# Nanobody replacements against a hemerythrin-like domain-containing protein from Burkholderiales

Target sequence: MDISRFMDHHVDILHSIREMRDHSKAGVAEHAGEISRAIMKLRSKVSLHLATENKVMYPAIYALQDPEITKLAHGFQDEMDGLARAFDGFCRRWRQARAVAEDPEGFRNDANTVIKALHQRIQRENMHFYPRLIQAA

Starting nanobody, numbered sequentially: EVQLVESGGGLVQAGGSLGLSCSASGLLFIIYPTGWYRQAPGKQREFVARIRGSGRIDYADTVKGRFTISRDNAKNTVYLQMNSLKPEDTAVYYCSSKIVEGGEYWGQGTLVTVSS

This is the structural model for those sequences.
């Protein structure tokens, strides 16, 4: 299984998160257009990544029939269902630049929970999940 | 910073009902498995109920049919409805949420006393 492809997706997603956060740090209302465009770019990258994980990575993991890795994968996969719903909600709420500009504090609060969860999830996958998959291959 | 806050504890007669709630800041319950544990004086903490991000629910055998866990995602709040309470249910009830490979978070607990 080619884990490097999934790690490359992570690099792209982290770059998009950084882009969004840089615009937010410079001023949410002032950069609402840039923020909404960054959100739509991030959504595309996350959607591709999740679809590929669900259709390729997880089935390949379960085909290994390794009880320890299977238990870890179940934990990560169950958590991802909730994260995907929270992220989809975040994207729908903030996709329009007007929505971001009209409620900068609401955007900051929402991002500090949802996007932070996404970022921390990627870090946990890179540090604690993907290395186990590389070793098992 | 993650904080979990329980509420709703109190004194109730055996056979009665009581509802607990757990609210969080810094953590979204729709993402992470969240549940209830309880600890009676002099005993080990024990699992009561859990709701996962997917919505899947698990109960301890001792509470099945009497307790119901639920989640309100809009309020970021998890509930435990306790019915047909027994003196054996007397304990401090803790809310807890777990991030896979990322740690466990606990509330301070809320006391439930069931008098006979």
């Amino acid at each position: 299984m080619d884990i490097s492809r999934f790690m490359d997706h992570h690099v792209d997603i982290l770059h998009s998160i950084r882009e969004m956060r840089d615009h937010s740090k410079a001023g949410v209302a002032e950069h609402a257009g840039e923020i909404s465009r960054a959100i739509m770019k991030l959504r595309s990258k996350v959607s591709l990544h999740l679809a590929t994980e669900n259709k390729v990575m997880y089935p390949a993991i379960y085909a290994l029939q390794d009880p320890e890795i299977t238990k870890l994968a179940h934990g990560f996969q169950d958590e991802m269902d909730g994260l995907a719903r929270a992220f989809d909600g975040f994207c729908r709420r903030w996709r329009q630049a007007r929505a971001v500009a009209e409620d900068p504090e609401g955007f900051r609060n929402d991002a500090n929970t949802v996007i932070k969860a996404l970022h921390q999830r990627i870090q946990r996958e890179n540090m604690h999940f993907y290395p186990r998959l590389i070793q098992a291959a | 910073e993650v904080q979990l806050v329980e509420s709703g504890g109190g004194l109730v007669q055996a056979g009665g009902s009581l509802g607990l709630s757990c609210s969080a800041s810094g953590l979204l319950f729709i993402i992470y498995p969240t549940g209830w544990y309880r600890q009676a004086p002099g005993k080990q903490r024990e699992f009561v109920a859990r709701i996962r991000g997917s919505g899947r629910i698990d109960y301890a055998d001792t509470v099945k049919g009497r307790f119901t866990i639920s989640r309100d995602n809009a309020k970021n709040t998890v509930y435990l409805q306790m019915n047909s309470l027994k003196p054996e249910d007397t304990a401090v009830y803790y809310c807890s949420s777990k991030i896979v490979e990322g740690g466990e978070y606990w509330g301070q607990g809320t006391l439930v006393t069931v008098s006979s």

All structures and binding outcomes here were predicted computationally, not measured.

## I30E

Binder I30, in CDR1, only grazed target G82, R85 and A86. The glutamate mutant was predicted to bind more tightly and became the baseline. E30 packed against target A86, and its negative charge probably suited the neighbourhood of target R85 better than a hydrocarbon did.

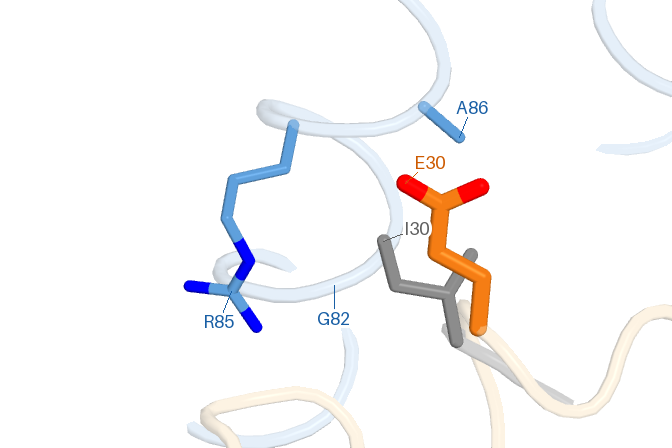
I30E near target G82, R85 and A86, with the old side chain gray, the new one orange and target residues blue. Each close-up shows one of several predicted models, with close polar atoms joined by dashes; a bond that most other predictions lack is treated as absent in the text.

## G53E

Binder G53, in CDR2, made a backbone hydrogen bond to target R85. Glutamate here was predicted to be severely damaging and was dropped. The mutant had no reliable pose to inspect, but a side chain may simply not have fitted so close to the target helix.

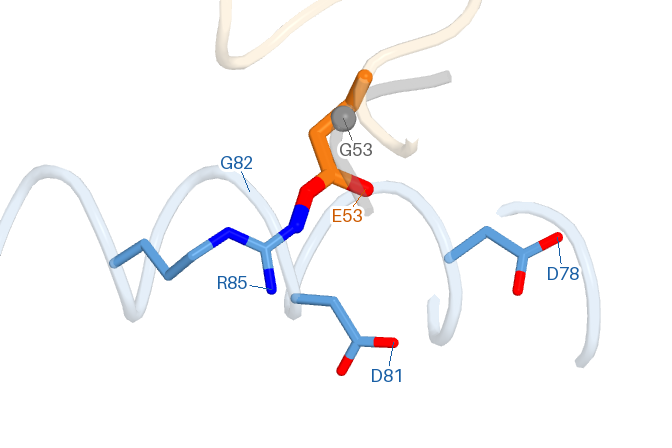
G53E with target D78, D81, G82 and R85.

## I99V

In CDR3, binder I99 rested against target R124. Valine was predicted to be tolerated, with no clear gain, so the baseline kept isoleucine. V99 made the same contact, suggesting that the extra methyl group had contributed little.

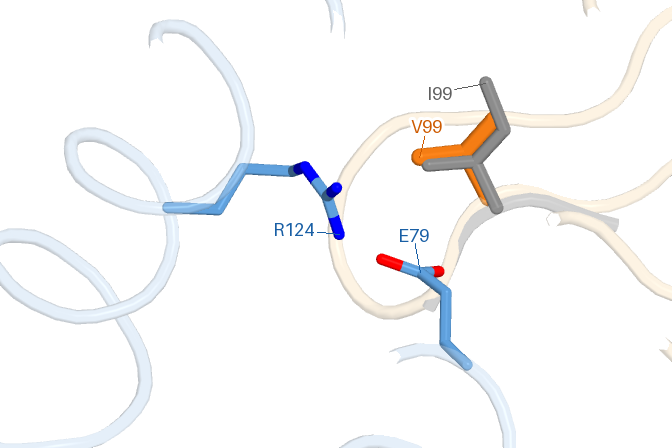
I99V with target E79 and R124.

## I99Q+V100L

Binder I99 packed on target R124, while V100 lay against target G75, F76 and E79, its backbone hydrogen-bonded to E79 and R124. This mutant was predicted to bind more weakly and was set aside.

Q99 hydrogen-bonded to target Q120. L100 kept the backbone bonds but shifted its packing from target E79 to L72, which binder E101 no longer touched. Binder E30 and I31 also lost contact with target A86 and G82, respectively. The longer leucine may have unsettled the fit, though its effect was not isolated.

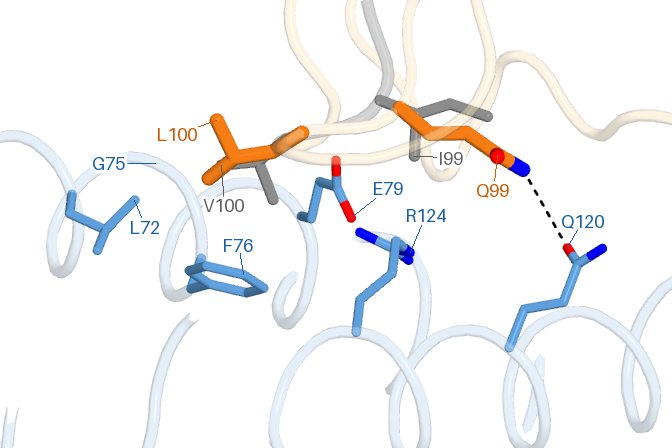
V100L and I99Q with target L72, G75, F76, E79, Q120 and R124.

## F29L+I99Q

Binder F29 had no persistent target contact, and I99 leaned on target R124. Together the replacements were predicted to be advantageous, and both entered the baseline.

L29 also stayed off the target, and Q99 merely brushed target E79, Q120 and R124. Binder E30 gained a backbone hydrogen bond to target R85, with which it also formed a salt bridge in this baseline, while I31 left target A86. CDR1 may have settled differently, but neither replacement could be credited alone.

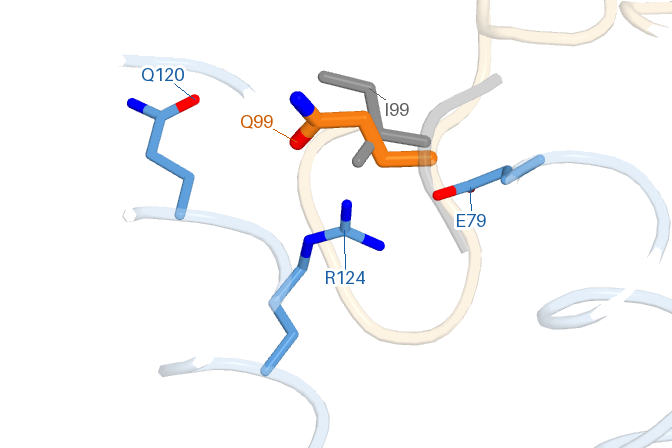
I99Q with target E79, Q120 and R124.

## G53T+V100H

The backbone of binder G53 now bonded to both target D78 and R85, and V100 sat against target G75, F76 and E79. The mutant was predicted to bind much more weakly and was discarded.

T53 bonded to the backbone of target D78 but not to R85. H100 kept its backbone bonds and added a hydrogen bond to the backbone of target L72. Binder E30 lost its hold on target R85 and A86. Crowding at position 53 would fit the G53E result, although histidine may have contributed.

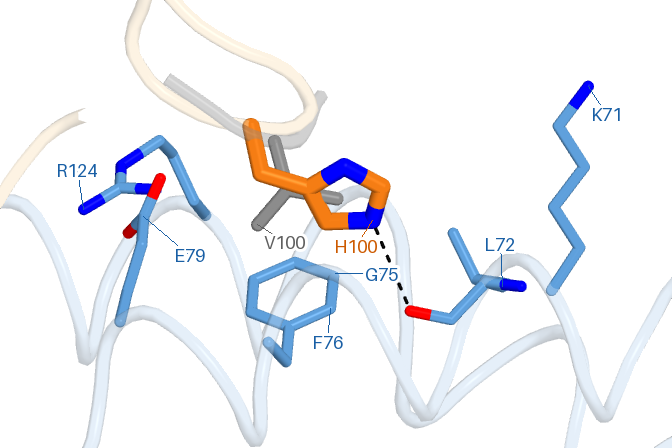
V100H with target K71, L72, G75, F76, E79 and R124.

## L28G+S54F

Binder L28 covered target T113 and V114, while S54 hydrogen-bonded to target D78 and packed on D81. The pair was predicted to be highly damaging, and the baseline stood.

G28 scarcely reached target T113, and F54 touched target D81 without bonding to D78. Binder E30 and G53 both lost their bonds to target R85. Removing a hydrophobic side chain and a hydrogen-bonding hydroxyl could each have been costly.

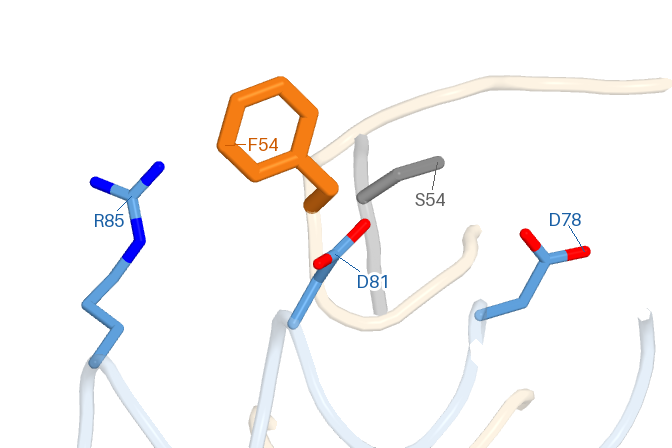
S54F with target D78, D81 and R85.

## Y32L+P33I

Binder Y32 packed against target E79, whereas P33 made no lasting contact. Much weaker binding was predicted for this mutant, so neither replacement was kept.

L32 hardly met target E79, and I33 stayed clear of the target. Binder Q99 gained contacts with target Q120 and R124, but E30 lost its backbone bond to target R85. Leucine probably could not substitute for the broad aromatic ring, though a change in loop shape was also possible.

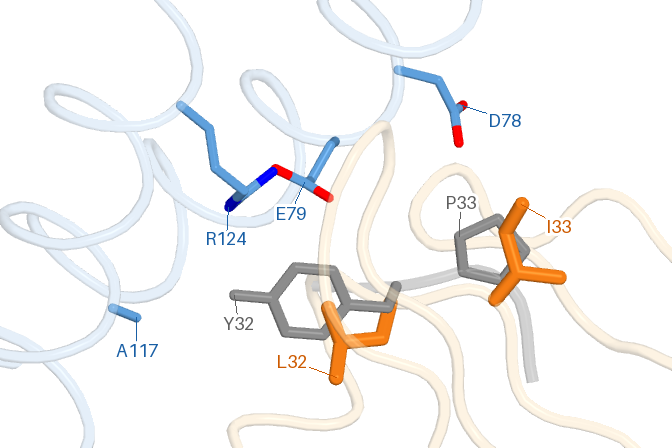
Y32L and P33I with target D78, E79, A117 and R124.

## G53R

Binder G53 approached target D78 and R85 through backbone hydrogen bonds. With arginine there, the nanobody was predicted to bind far more weakly, and glycine was retained.

R53 formed a salt bridge and a hydrogen bond with target D78, but brought positive charge close to target R85. The pose shifted, and binder E30 lost target R85 and A86. Since the opposite charge had also fared badly, bulk seemed a likelier cause than repulsion alone.

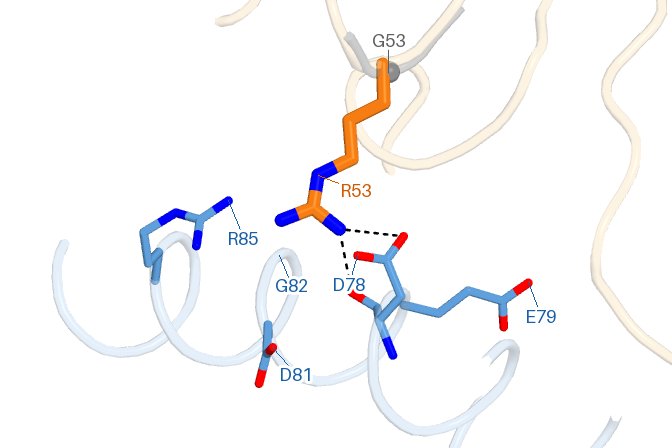
G53R with target D78, E79, D81, G82 and R85, the old binder overlaid on the new pose.

## I31Y

Binder I31 nestled against target G82 and L83. Tyrosine was predicted to be strongly damaging and was not adopted. No dependable pose emerged, so contacts could not explain the result. The ring may have been too large for this spot on the helix.

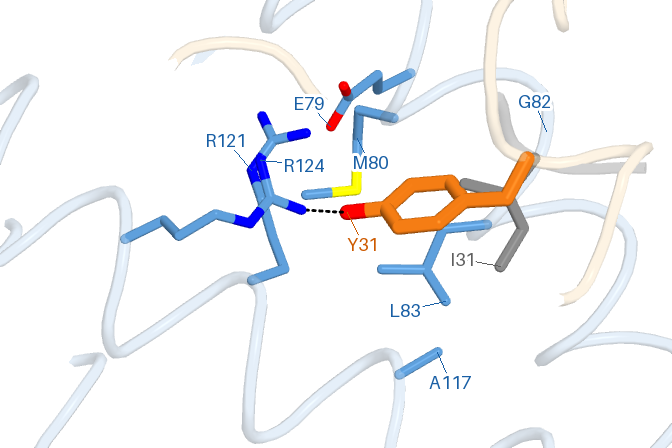
I31Y with target E79, M80, G82, L83, A117, R121 and R124.

## L28P+I31L

Binder L28 lay on target T113 and V114, and I31 on target G82 and L83. This combination was predicted to bind much more weakly, leaving the baseline unchanged.

P28 retained only target T113, L31 made just glancing contacts, and binder E30 came away from target R85 and A86. Leucine branches differently from isoleucine, so shape may have mattered at position 31, but proline could also have distorted CDR1.

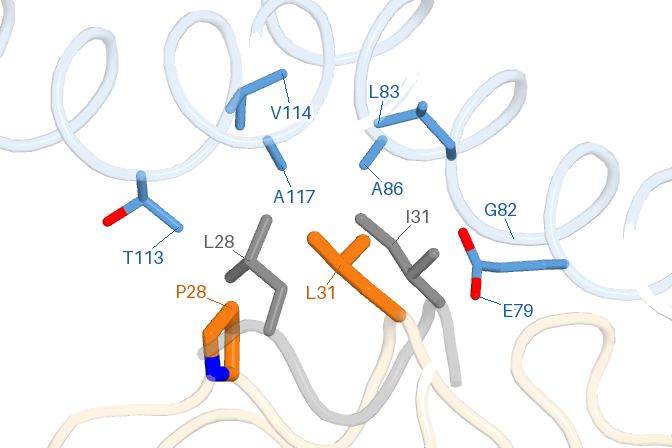
I31L and L28P with target E79, G82, L83, A86, T113, V114 and A117.

## L28R+V100Y

Binder L28 contacted target T113 and V114, while V100 packed on target G75, F76 and E79. The replacements were predicted to be damaging and were not carried forward.

R28 preserved that position's packing and added a salt bridge to target D110. Y100 kept the backbone bonds but exchanged packing on target E79 for L72. Binder E30 lost its bonds to target R85, which may have outweighed the new charge pair.

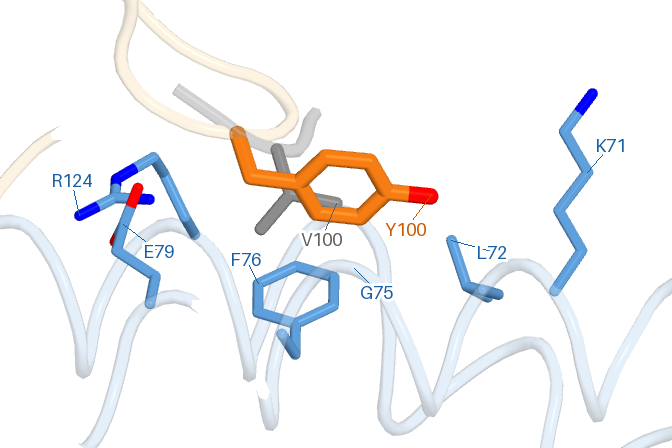
V100Y with target K71, L72, G75, F76, E79 and R124.

## G53H

Binder G53 linked its backbone to target D78 and R85. The histidine mutant was predicted to bind far more weakly and was dropped.

H53 hydrogen-bonded to target D78 and packed on D78, D81 and G82, yet neither it nor binder E30 bonded to target R85. Acidic, basic and neutral side chains had all done poorly, suggesting that this close approach depended on glycine's small size or backbone flexibility.

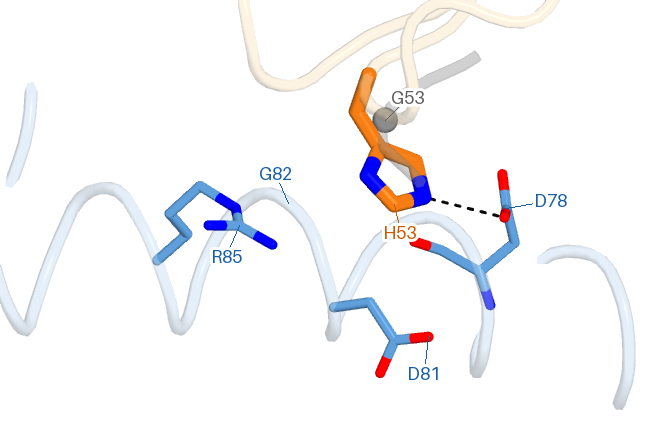
G53H with target D78, D81, G82 and R85.

## L28Y+V100I

Binder L28 rested on target T113 and V114, and V100 on target G75, F76 and E79. This pair was predicted to be severely damaging, so the baseline remained.

Both new residues kept the old contacts, and Y28 added a hydrogen bond to target D110. Binder I31 regained target A86, while E30 lost its backbone bond to target R85. These modest changes did not readily explain so large a decline.

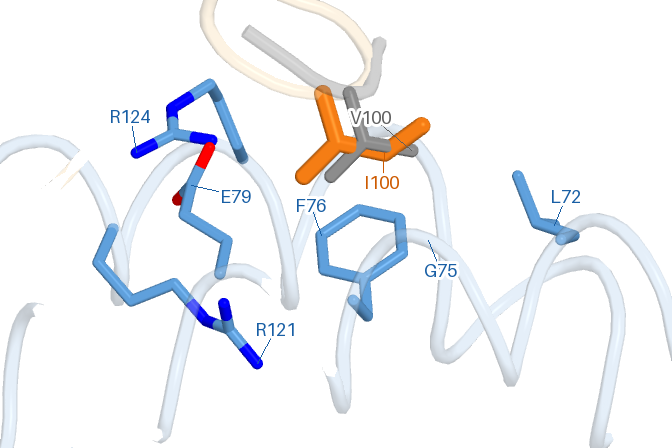
V100I with target L72, G75, F76, E79, R121 and R124.

## G26S+P33M

Binder G26 skimmed target K116, and P33 had no stable contact. The mutant was predicted to bind more tightly and became the baseline.

S26 only grazed target T113, and M33 remained off the target, but binder I31 packed on target A86 again. Replacing glycine and proline can alter a loop's shape, so the benefit was plausibly indirect. The two effects were not separated.

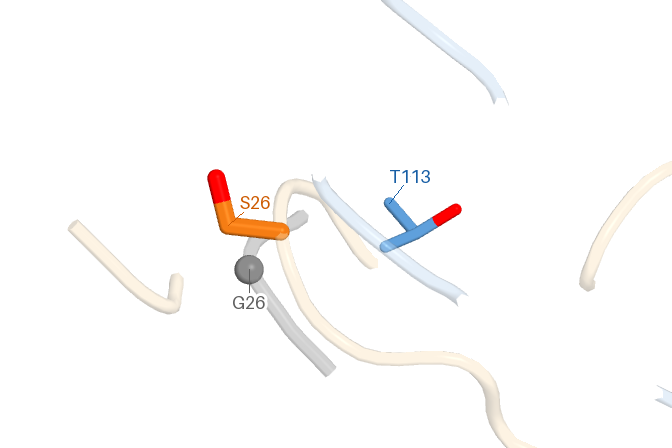
G26S with target T113.

## S54R+K98R

Binder S54 hydrogen-bonded to target D78 through both backbone and side chain and packed on D81, while K98 lightly touched target E79. Weaker binding was predicted for the double arginine mutant, which was not kept.

R54 packed on target Q77, D78 and D81 and formed a salt bridge with D81, but the hydrogen bonds to D78 disappeared. R98 remained marginal. An exposed salt bridge probably did not compensate for serine's close bonds, although R98 could not be ruled out.

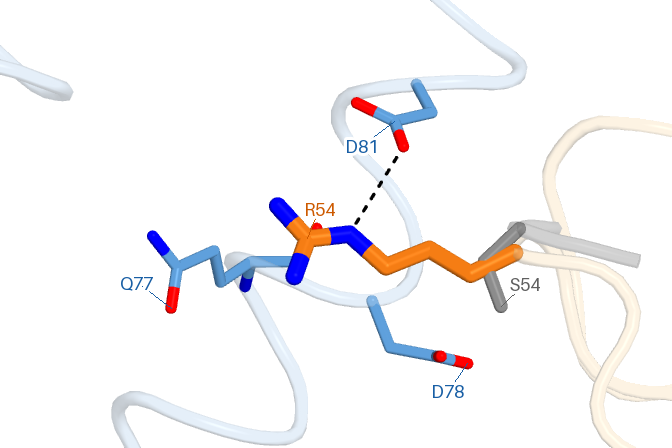
S54R with target Q77, D78 and D81.

## The best design and what the target favored

The best design carried G26S, F29L, I30E, P33M and I99Q. It had a confidently modelled interface and was predicted to bind much more tightly than the starting nanobody.

Final sequence: EVQLVESGGGLVQAGGSLGLSCSASSLLLEIYMTGWYRQAPGKQREFVARIRGSGRIDYADTVKGRFTISRDNAKNTVYLQMNSLKPEDTAVYYCSSKQVEGGEYWGQGTLVTVSS

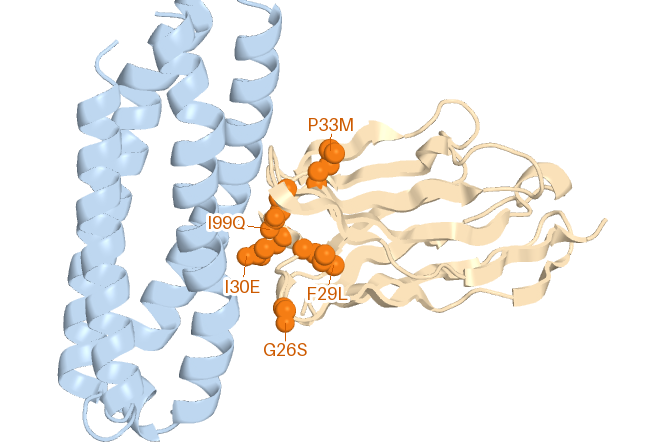
The whole final complex, with the target pale blue, the binder pale orange and side chains differing from the start as orange spheres.

The predictions favored a close fit to the target's helices. In CDR1, that meant leucine at 28 on target T113 and V114, glutamate at 30 paired with target R85, isoleucine at 31 on target G82, L83 and A86, and tyrosine at 32 on target E79. In CDR2, glycine at 53 and a small hydroxyl-bearing serine at 54 secured target D78, with G53 also bonding to R85. In CDR3, a compact valine at 100 packed on target G75, F76 and E79 and bonded through its backbone to E79 and R124. Binder E101, never varied, lay on target L72, F76 and H128.

The clearest things to avoid were a side chain at binder position 53 and a large ring at 31. Preferences at 28, 32, 54 and 100 were less certain, because those positions changed only in pairs. New salt bridges or hydrogen bonds did not rescue mutants that loosened the hold on target R85 or D78. The predictions favored preserving those bonds and varying lightly engaged binder positions such as 26, 29, 33 and 99.